Notebook on a Nanobody Against an ApeI Dehydratase-Like Protein

The target was the ApeI dehydratase-like domain-containing protein from Gammaproteobacteria, in a sequence that may be one domain of it. The binder was a nanobody, and residues in both chains are numbered sequentially along the sequences shown.

Target sequence: MNPAAHATVLRIAANHPSLPGHFPGQPIVPGVVLIDCVLQEAERWLQRPVHVLALPNAKFTAPLLPDQAAELQLKLDADELRFTLSRDGAALAQGLFRIAPMGNAAA

Starting binder sequence: EVQLVESGGGLVQAGDSLRLSCTASGRTISDYLVAWFRQAPGKEREFVSVIIIRIGITDYADSVRGRFSISADSAKNTVYLQMNSLKPEDTAVYYCAVSDIVSMDEDELKESVDHWGQGTQVTVSS

Predicted structure:
């Protein structure tokens, strides 16, 4: 099976409803919100629901602030969905989801 | 500012069940990675279980897998640890923990914890 890959830009607006709701000082986008957004982009890319079975690894190395753009790279190989988030060449986060084998949205 | 309150600990017999609760105030608990750790006398604090509520992911230490179950009730801003088939070696203070970052490495997670609860004692007698 050939790996598939996708690249896009991810940005979470400061007033986005999924953020915790206010900005005392210098708020960051919480890691679990970033993961939720990554999965939403994966569903848009794959044109099907993505059912996550496990998150065997994830590493967050730098924060993303609201309204900052990040480059998102997605790679799907069988049931392994890999992501990398970066900004200006610097790593922000990376991880691996194990997803349900419901097949592709069309299959 | 988030505050975490654990409850549900106690003295039980081997084979019994207990359910621990961790209730957050000040912040929505689903905005965090939520974990349970435990510390037995004379030992380091060790990972027990983790939940990422928004995506429905859970994981467990090998020593508790199949016996413990982590869950959440978002309406009550609460995470639970259901502990079944308890053994004397499960005796420990159990801590609820939250992190703004996500790490699935137990040591990195422990070091990245933003807030700890005060802990609840679980004692399992033979």
């Amino acid at each position: 099976m050939n790996p598939a890959a996708h690249a896009t830009v991810l940005r979470i607006a400061a007033n986005h409803p999924s953020l915790p709701g206010h900005f005392p000082g210098q708020p960051i986008v919480p890691g679990v919100v970033l993961i939720d957004c990554v999965l939403q982009e994966a569903e848009r890319w794959l044109q099907r629901p993505v059912h996550v079975l496990a998150l065997p690894n994830a590493k967050f190395t730098a924060p993303l602030l609201p309204d900052q753009a990040a480059e998102l790279q997605l790679k799907l190989d069988a049931d392994e969905l890999r992501f990398t988030l970066s900004r200006d060449g610097a790593a922000l986060a990376q991880g691996l989801f194990r997803i349900a084998p419901m097949g592709n949205a069309a299959a | 500012e988030v505050q975490l309150v654990e409850s549900g600990g106690g003295l039980v017999q081997a084979g019994d069940s207990l359910r621990l609760s961790c209730t957050a105030s000040g912040r929505t608990i689903s905005d965090y990675l939520v974990a349970w750790f435990r510390q037995a006398p004379g030992k380091e604090r060790e990972f027990v279980s983790v939940i990422i509520i928004r995506i429905g992911i859970t994981d467990y230490a090998d020593s508790v897998r199949g016996r413990f179950s982590i869950s959440a009730d978002s309406a009550k801003n609460t995470v639970y640890l259901q502990m079944n088939s308890l053994k004397p070696e499960d005796t420990a203070v159990y801590y609820c923990a939250v992190s703004d970052i996500v790490s699935m490495d137990e040591d990195e997670l422990k070091e990245s914890v933003d807030h700890w609860g005060q802990g609840t004692q679980v004692t399992v007698s033979s």

All structures, and all verdicts on whether a substitution helped, hurt or left binding unchanged, were computed; nothing was measured.

The first variant carried isoleucine 55 to leucine, in the binder's CDR2 loop. Ile55 had packed against the target's helix at Ile35 and Leu39. The substitution was strongly disfavored by the calculation, and the parent stayed as it was. The new complex could not be modelled with confidence, so there were no new contacts to read. Leucine is just as greasy and much the same size, so the likelier culprit was its different branching, which may have suited this spot on the helix less well.

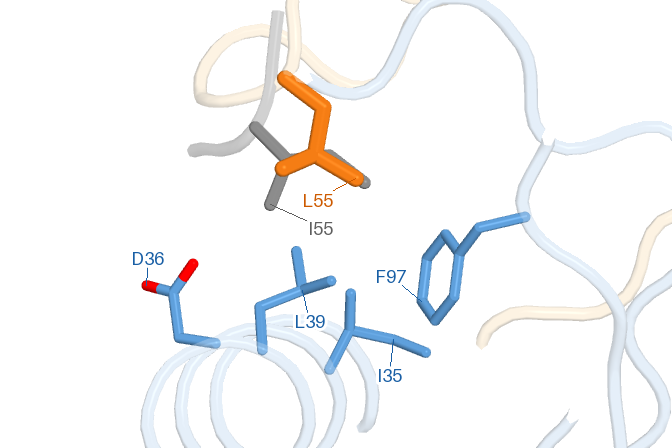
Isoleucine 55 to leucine, with the old side chain in gray, the new one in orange and the target's Ile35, Asp36, Leu39 and Phe97 in blue. Here and below, any dashes link polar atoms that lie close in one sampled model; the text counts only contacts that most of the models share.

The next variant changed arginine 54 to isoleucine, also in CDR2. Arg54 had lain against the target's Val32 and formed a salt bridge with its Asp36. The variant was predicted to bind far more weakly, and the parent was kept. No reliable pose came with it. Isoleucine could still have met Val32, but it has no charge to offer Asp36, which probably mattered.

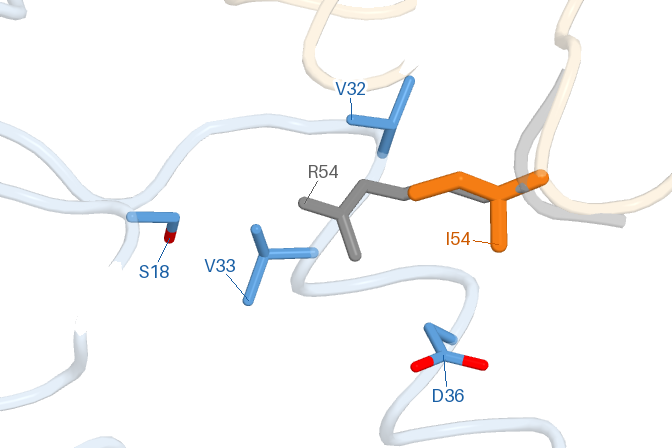
Arginine 54 to isoleucine, drawn with the target's Ser18, Val32, Val33 and Asp36.

In CDR3, isoleucine 101 to valine came next. Ile101 had made only slight contact with the target's Phe60. The modelled interaction came out essentially level, so the parent was retained. Val101 packed on Phe60, and Arg54 gained a hydrogen bond to the target's Ser18, while the binder's Met104 lost its packing on the target's Pro56 and Asn57. One small aliphatic side chain had replaced another, and the gains and losses may simply have offset each other.

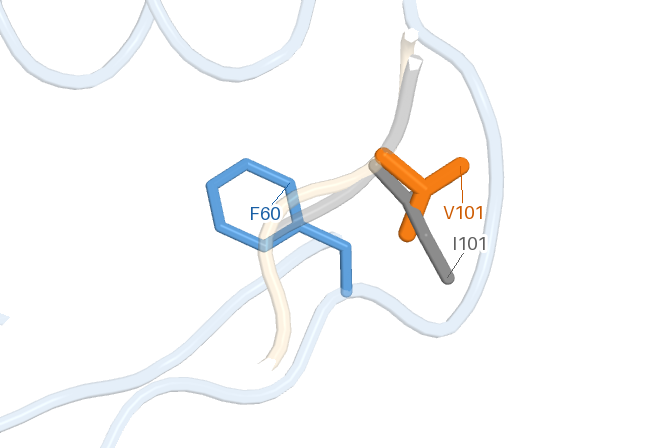
Isoleucine 101 to valine, drawn with the target's Phe60.

A paired variant combined isoleucine 55 to methionine with valine 102 to serine. Ile55 still sat on Ile35 and Leu39, while Val102, in CDR3, packed on the target's Gly31, Val32, Ile35 and Phe60. The predicted effect was strongly negative, and the parent stood. Neither new residue could be placed confidently. Serine is small and polar, a poor match for that largely nonpolar patch, but the pair does not show which substitution did the harm.

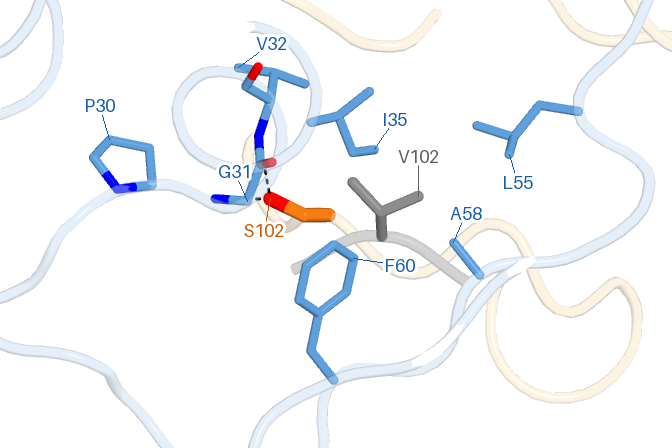
Valine 102 to serine, drawn with the target's Pro30, Gly31, Val32, Ile35, Leu55, Ala58 and Phe60.

Aspartate 100 to tryptophan followed, again in CDR3. Asp100 had met the target through a hydrogen bond between its backbone and that of Gly31. This substitution was favored by the calculation and became the new parent. Trp100 kept the backbone bond and also packed on the target's Pro30. A broad aromatic side chain can cover a proline in a way a short acid cannot, which probably accounts for the gain.

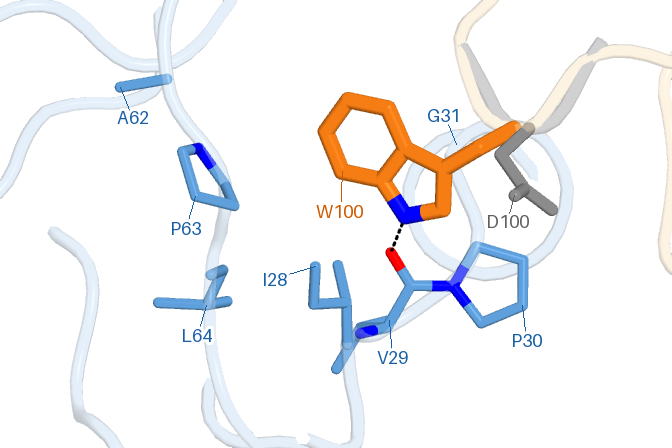
Aspartate 100 to tryptophan, drawn with the target's Ile28, Val29, Pro30, Gly31, Ala62, Pro63 and Leu64.

Isoleucine 57 to asparagine moved attention to the far end of CDR2, where Ile57 packed on the target's Val52, Leu53 and Ala54. The variant was predicted to bind much more weakly and was not carried forward. Its pose was too uncertain to interpret. The likely reason is polarity: asparagine's amide gains little from a nonpolar loop.

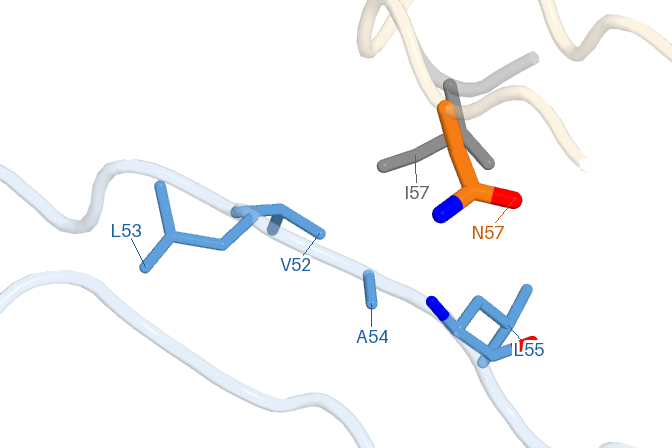
Isoleucine 57 to asparagine, drawn with the target's Val52, Leu53, Ala54 and Leu55.

Another pair joined arginine 54 to tyrosine with tryptophan 100 to arginine. In the parent, Arg54 hydrogen-bonded to Ser18, packed on Val32 and paired with Asp36, while Trp100 covered Pro30 and held its backbone bond to Gly31. The modelled interaction became far weaker, leaving the parent in place. No dependable contacts were available. The pair removed a charge that had faced Asp36 and an aromatic that had faced Pro30; either loss could have contributed, and the two cannot be separated.

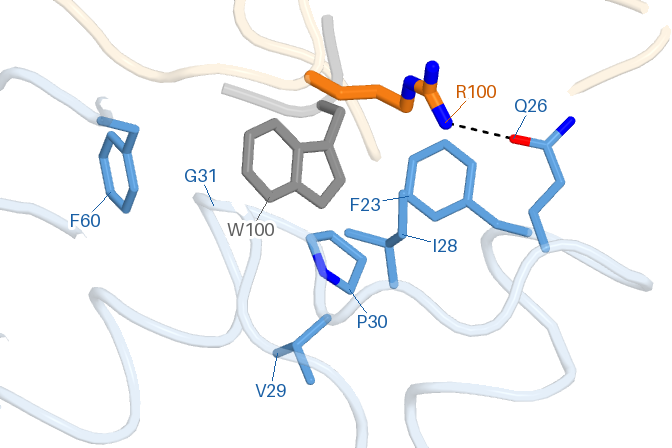
Tryptophan 100 to arginine, drawn with the target's Phe23, Gln26, Ile28, Val29, Pro30, Gly31 and Phe60.

Leucine 33 to histidine fell in CDR1, where Leu33 only grazed the target's Val32. The calculation disfavored it by a wide margin, and the parent remained. The new pose was not trustworthy. So light a contact does not explain so large a drop; a more polar side chain may have upset the binder's own packing, though the model does not show this.

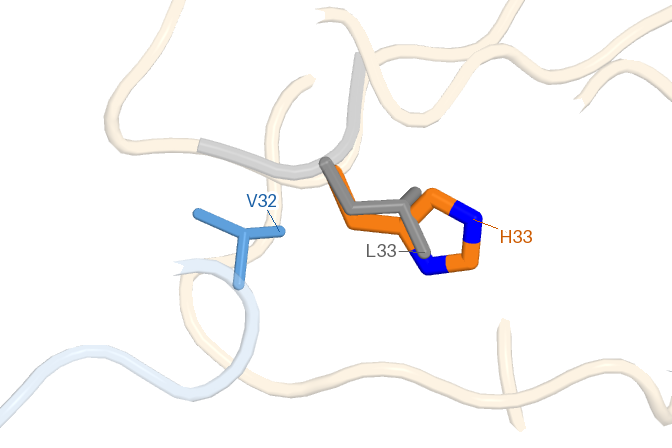
Leucine 33 to histidine, drawn with the target's Val32.

Two neighbors in CDR3 then changed together: isoleucine 101 to aspartate and valine 102 to phenylalanine. Ile101 had packed on Phe60, and Val102 on Gly31, Val32, Ile35 and Phe60. The pair was predicted to bind more weakly, and the parent was kept. Asp101 packed on the target's Lys59, and its side chain hydrogen-bonded to the backbone of Phe60. Phe102 held all of the valine's contacts and added a backbone-to-backbone bond with Ala58. However, Arg54 lost its salt bridge with Asp36, and Trp100 its backbone bond with Gly31. Those losses may have outweighed the gains, without showing which substitution was to blame.

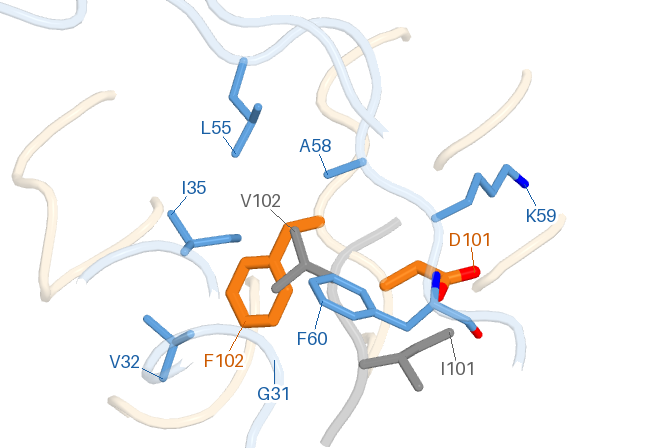
Isoleucine 101 to aspartate and valine 102 to phenylalanine, drawn with the target's Gly31, Val32, Ile35, Leu55, Ala58, Lys59 and Phe60.

Valine 102 to phenylalanine appeared again, this time with arginine 27 to asparagine in CDR1. Arg27 had no steady contact with the target, and Val102 sat where it had before. The predicted effect was positive, and this variant became the parent. Asn27 packed on and hydrogen-bonded to the target's His22. Phe102 kept its nonpolar neighbors and formed a backbone-to-backbone bond with Phe60, while the side chain of Trp100 gained a hydrogen bond to the backbone of Ile28. A larger aromatic on the nonpolar patch and a new polar contact at His22 both fit the gain, but neither was tested alone.

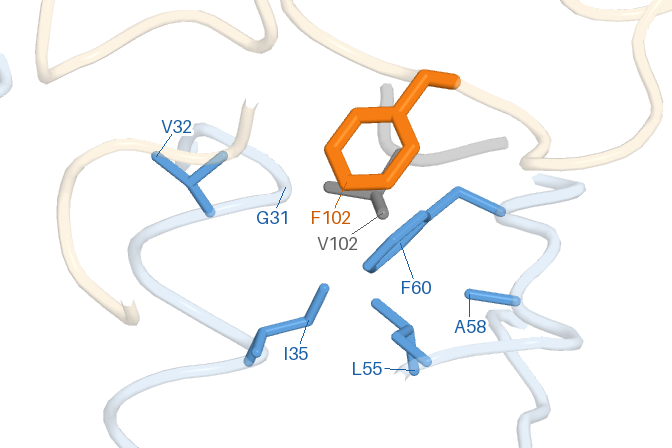
Valine 102 to phenylalanine, drawn with the target's Gly31, Val32, Ile35, Leu55, Ala58 and Phe60.

The following variant paired isoleucine 57 to valine with serine 103 to valine. Ile57 now packed on Val52 and Ala54, and Ser103, in CDR3, on Lys59. Binding was predicted to weaken greatly, so the parent did not change. Val57 touched Val52, Ala54 and also Leu55, and Val103 stayed against Lys59, while Met104 lost Leu55. These modest shifts do not explain the size of the drop.

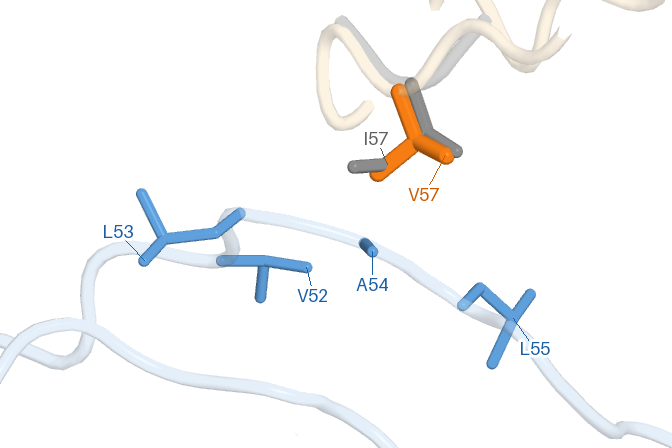
Isoleucine 57 to valine, drawn with the target's Val52, Leu53, Ala54 and Leu55.

Isoleucine 101 to methionine was then combined with phenylalanine 102 to valine. Ile101 had packed on Ile28 and Phe60, and Phe102 on Gly31, Val32, Ile35 and Phe60. The calculation disfavored the pair, and the parent was retained. Met101 shifted toward the target's Ala62 and Pro63 while keeping Phe60. Val102 preserved the listed contacts of the phenylalanine, including its backbone bond. The smaller side chain may have filled the patch less fully, but the paired change leaves that uncertain.

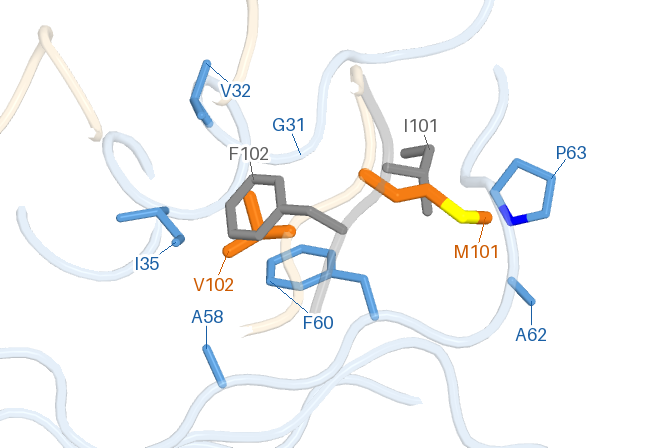
Isoleucine 101 to methionine and phenylalanine 102 to valine, drawn with the target's Gly31, Val32, Ile35, Ala58, Phe60, Ala62 and Pro63.

Next came isoleucine 57 to phenylalanine with isoleucine 101 to leucine. Ile57 packed on Val52 and Ala54, and Ile101 on Ile28 and Phe60. The pair was predicted to bind more tightly and became the parent. Phe57 lay on Ala54 and Leu55, and Leu101 on Phe60 and Pro63. Arg54 also packed on Val33, and Ile55 on Asp36. Both new side chains suit nonpolar surroundings, and the larger one at 57 may have helped, though the credit cannot be divided.

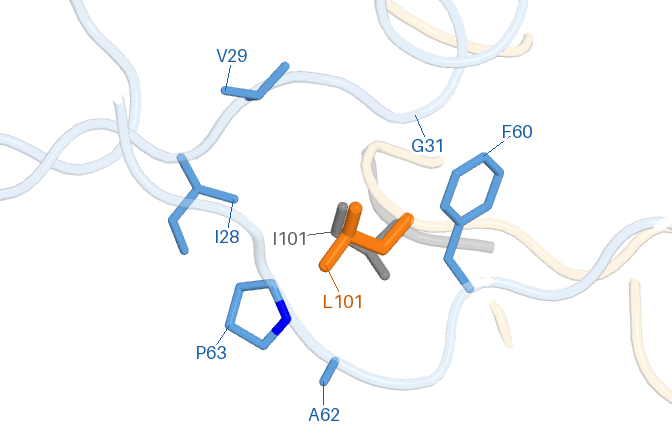
Isoleucine 101 to leucine, drawn with the target's Ile28, Val29, Gly31, Phe60, Ala62 and Pro63.

Tyrosine 32 to valine, in CDR1, was joined to phenylalanine 102 to leucine. Tyr32 had lightly touched His22 and Val32, and Phe102 had packed on Gly31, Val32 and Phe60 with its backbone bond to Phe60. The modelled interaction weakened severely, and the parent stayed. Leu102 now met the target's Phe23 instead, its backbone bond was gone, and Trp100 lost its contacts with Ile28. The loss of the aromatic at 102 may have loosened CDR3, but the change at 32 could have contributed.

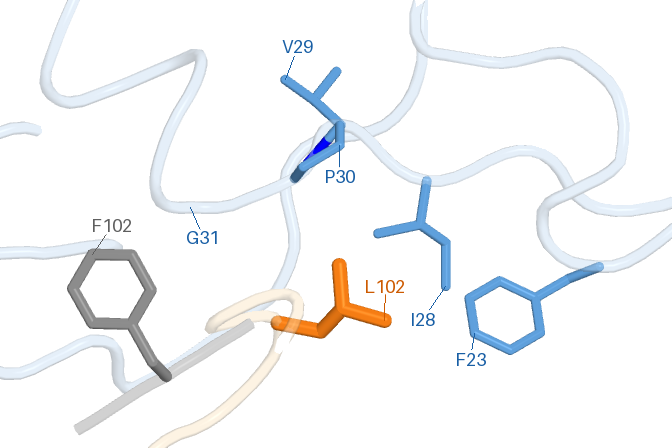
Phenylalanine 102 to leucine, with the old binder laid onto the new pose and the target's Phe23, Ile28, Val29, Pro30 and Gly31 drawn.

Phenylalanine 57 to valine and phenylalanine 102 to valine were made together. Phe57 had packed on Ala54 and Leu55, and Phe102 held its usual place. The pair was predicted to bind far more weakly and was dropped. Val57 touched Val52 and Leu55, and Val102 kept its backbone bond and nonpolar neighbors, but Leu101 lost Pro63 and Arg54 lost Val33. Replacing both large aromatics with small side chains probably reduced the buried nonpolar surface.

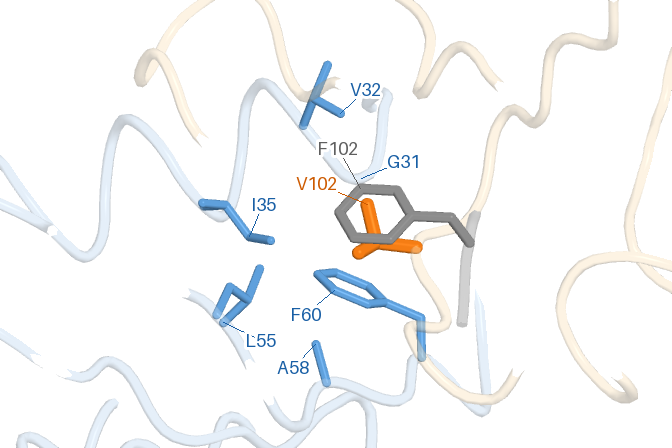
Phenylalanine 102 to valine, drawn with the target's Gly31, Val32, Ile35, Leu55, Ala58 and Phe60.

Tyrosine 32 to serine was paired with serine 103 to arginine. Tyr32 touched His22 and Val32 lightly, as Ser103 did Ala58 and Lys59. The predicted effect was strongly negative, and the parent was unchanged. Arg103 brought a positive charge close to the positive Lys59, a likely source of repulsion. Ile55 also lost Ile35, and Trp100 its side-chain bond to Ile28, so the change at 32 cannot be excluded.

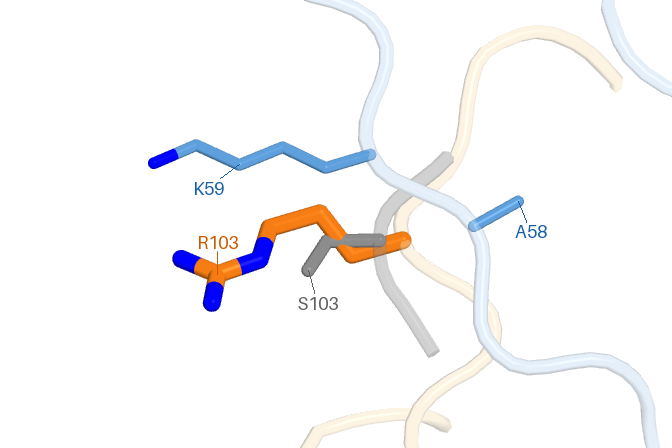
Serine 103 to arginine, drawn with the target's Ala58 and Lys59.

Asparagine 27 to glycine was coupled with phenylalanine 102 to leucine. Asn27 made light contact with Pro20, Gly21 and His22, and Phe102 packed as before. The calculation disfavored the pair heavily, and the parent was kept. Gly27 had no steady contact, while Leu102 packed on Val32, Ala58 and Phe60 and kept its backbone bond. Losing a side chain at 27 and an aromatic at 102 may both have cost something.

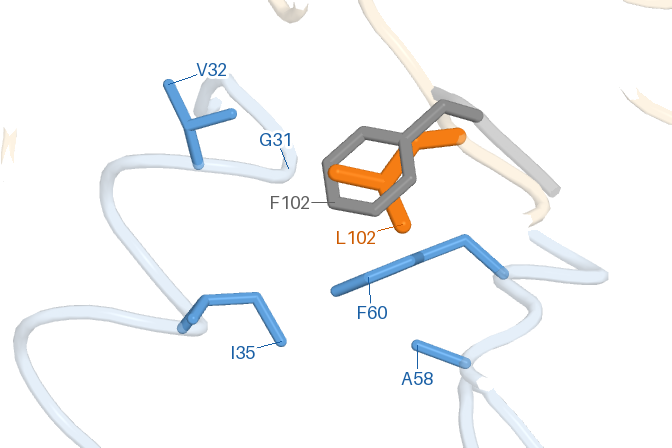
Phenylalanine 102 to leucine, drawn with the target's Gly31, Val32, Ile35, Ala58 and Phe60.

The best design overall was therefore the parent that carried Asn27, Phe57, Trp100, Leu101 and Phe102. It was predicted to bind far more tightly than the starting binder.

Final binder sequence: EVQLVESGGGLVQAGDSLRLSCTASGNTISDYLVAWFRQAPGKEREFVSVIIIRIGFTDYADSVRGRFSISADSAKNTVYLQMNSLKPEDTAVYYCAVSWLFSMDEDELKESVDHWGQGTQVTVSS

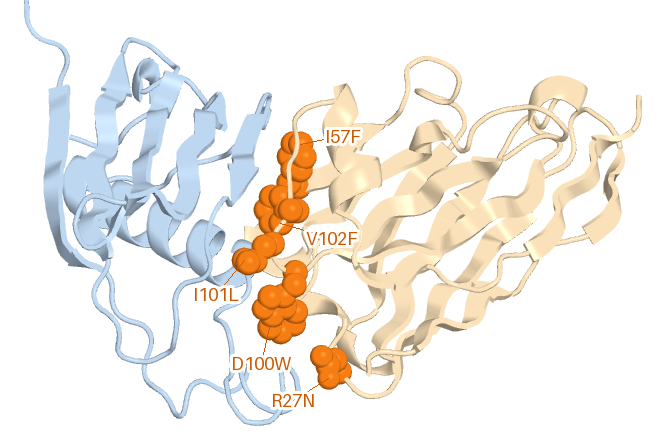
The whole final complex, with the target in pale blue, the binder in pale orange and the side chains that differ from the start shown as orange spheres.

For this target, the predictions favor a largely nonpolar binder surface with a few well-placed polar groups. The clearest evidence comes from substitutions made alone. Position 100 favored tryptophan over aspartate, and in the final model it covers His22, Ile28, Val29 and Pro30. Position 55 favored isoleucine against the helix at Ile35 and Leu39; even leucine was heavily disfavored. Position 54 favored arginine over isoleucine, although its salt bridge with Asp36 is absent from the final model, where it packs on Val32 and Val33. Position 57 needs a nonpolar side chain beside Ala54 and Leu55, not asparagine, and position 33 favored leucine over histidine.

Other lessons rest on paired changes and are less certain. Position 102 appears to want phenylalanine against Gly31, Val32 and Phe60, since the pairs that replaced it with valine or leucine all fared worse. Phenylalanine at 57 and leucine at 101 arrived together in a favored pair; at 101, valine alone had been about neutral, while the pairs with aspartate or methionine were disfavored. Asparagine at 27 may help near His22. Beside Lys59, an added positive charge looks best avoided, whereas the binder's Glu108 forms a salt bridge with that lysine in the final model.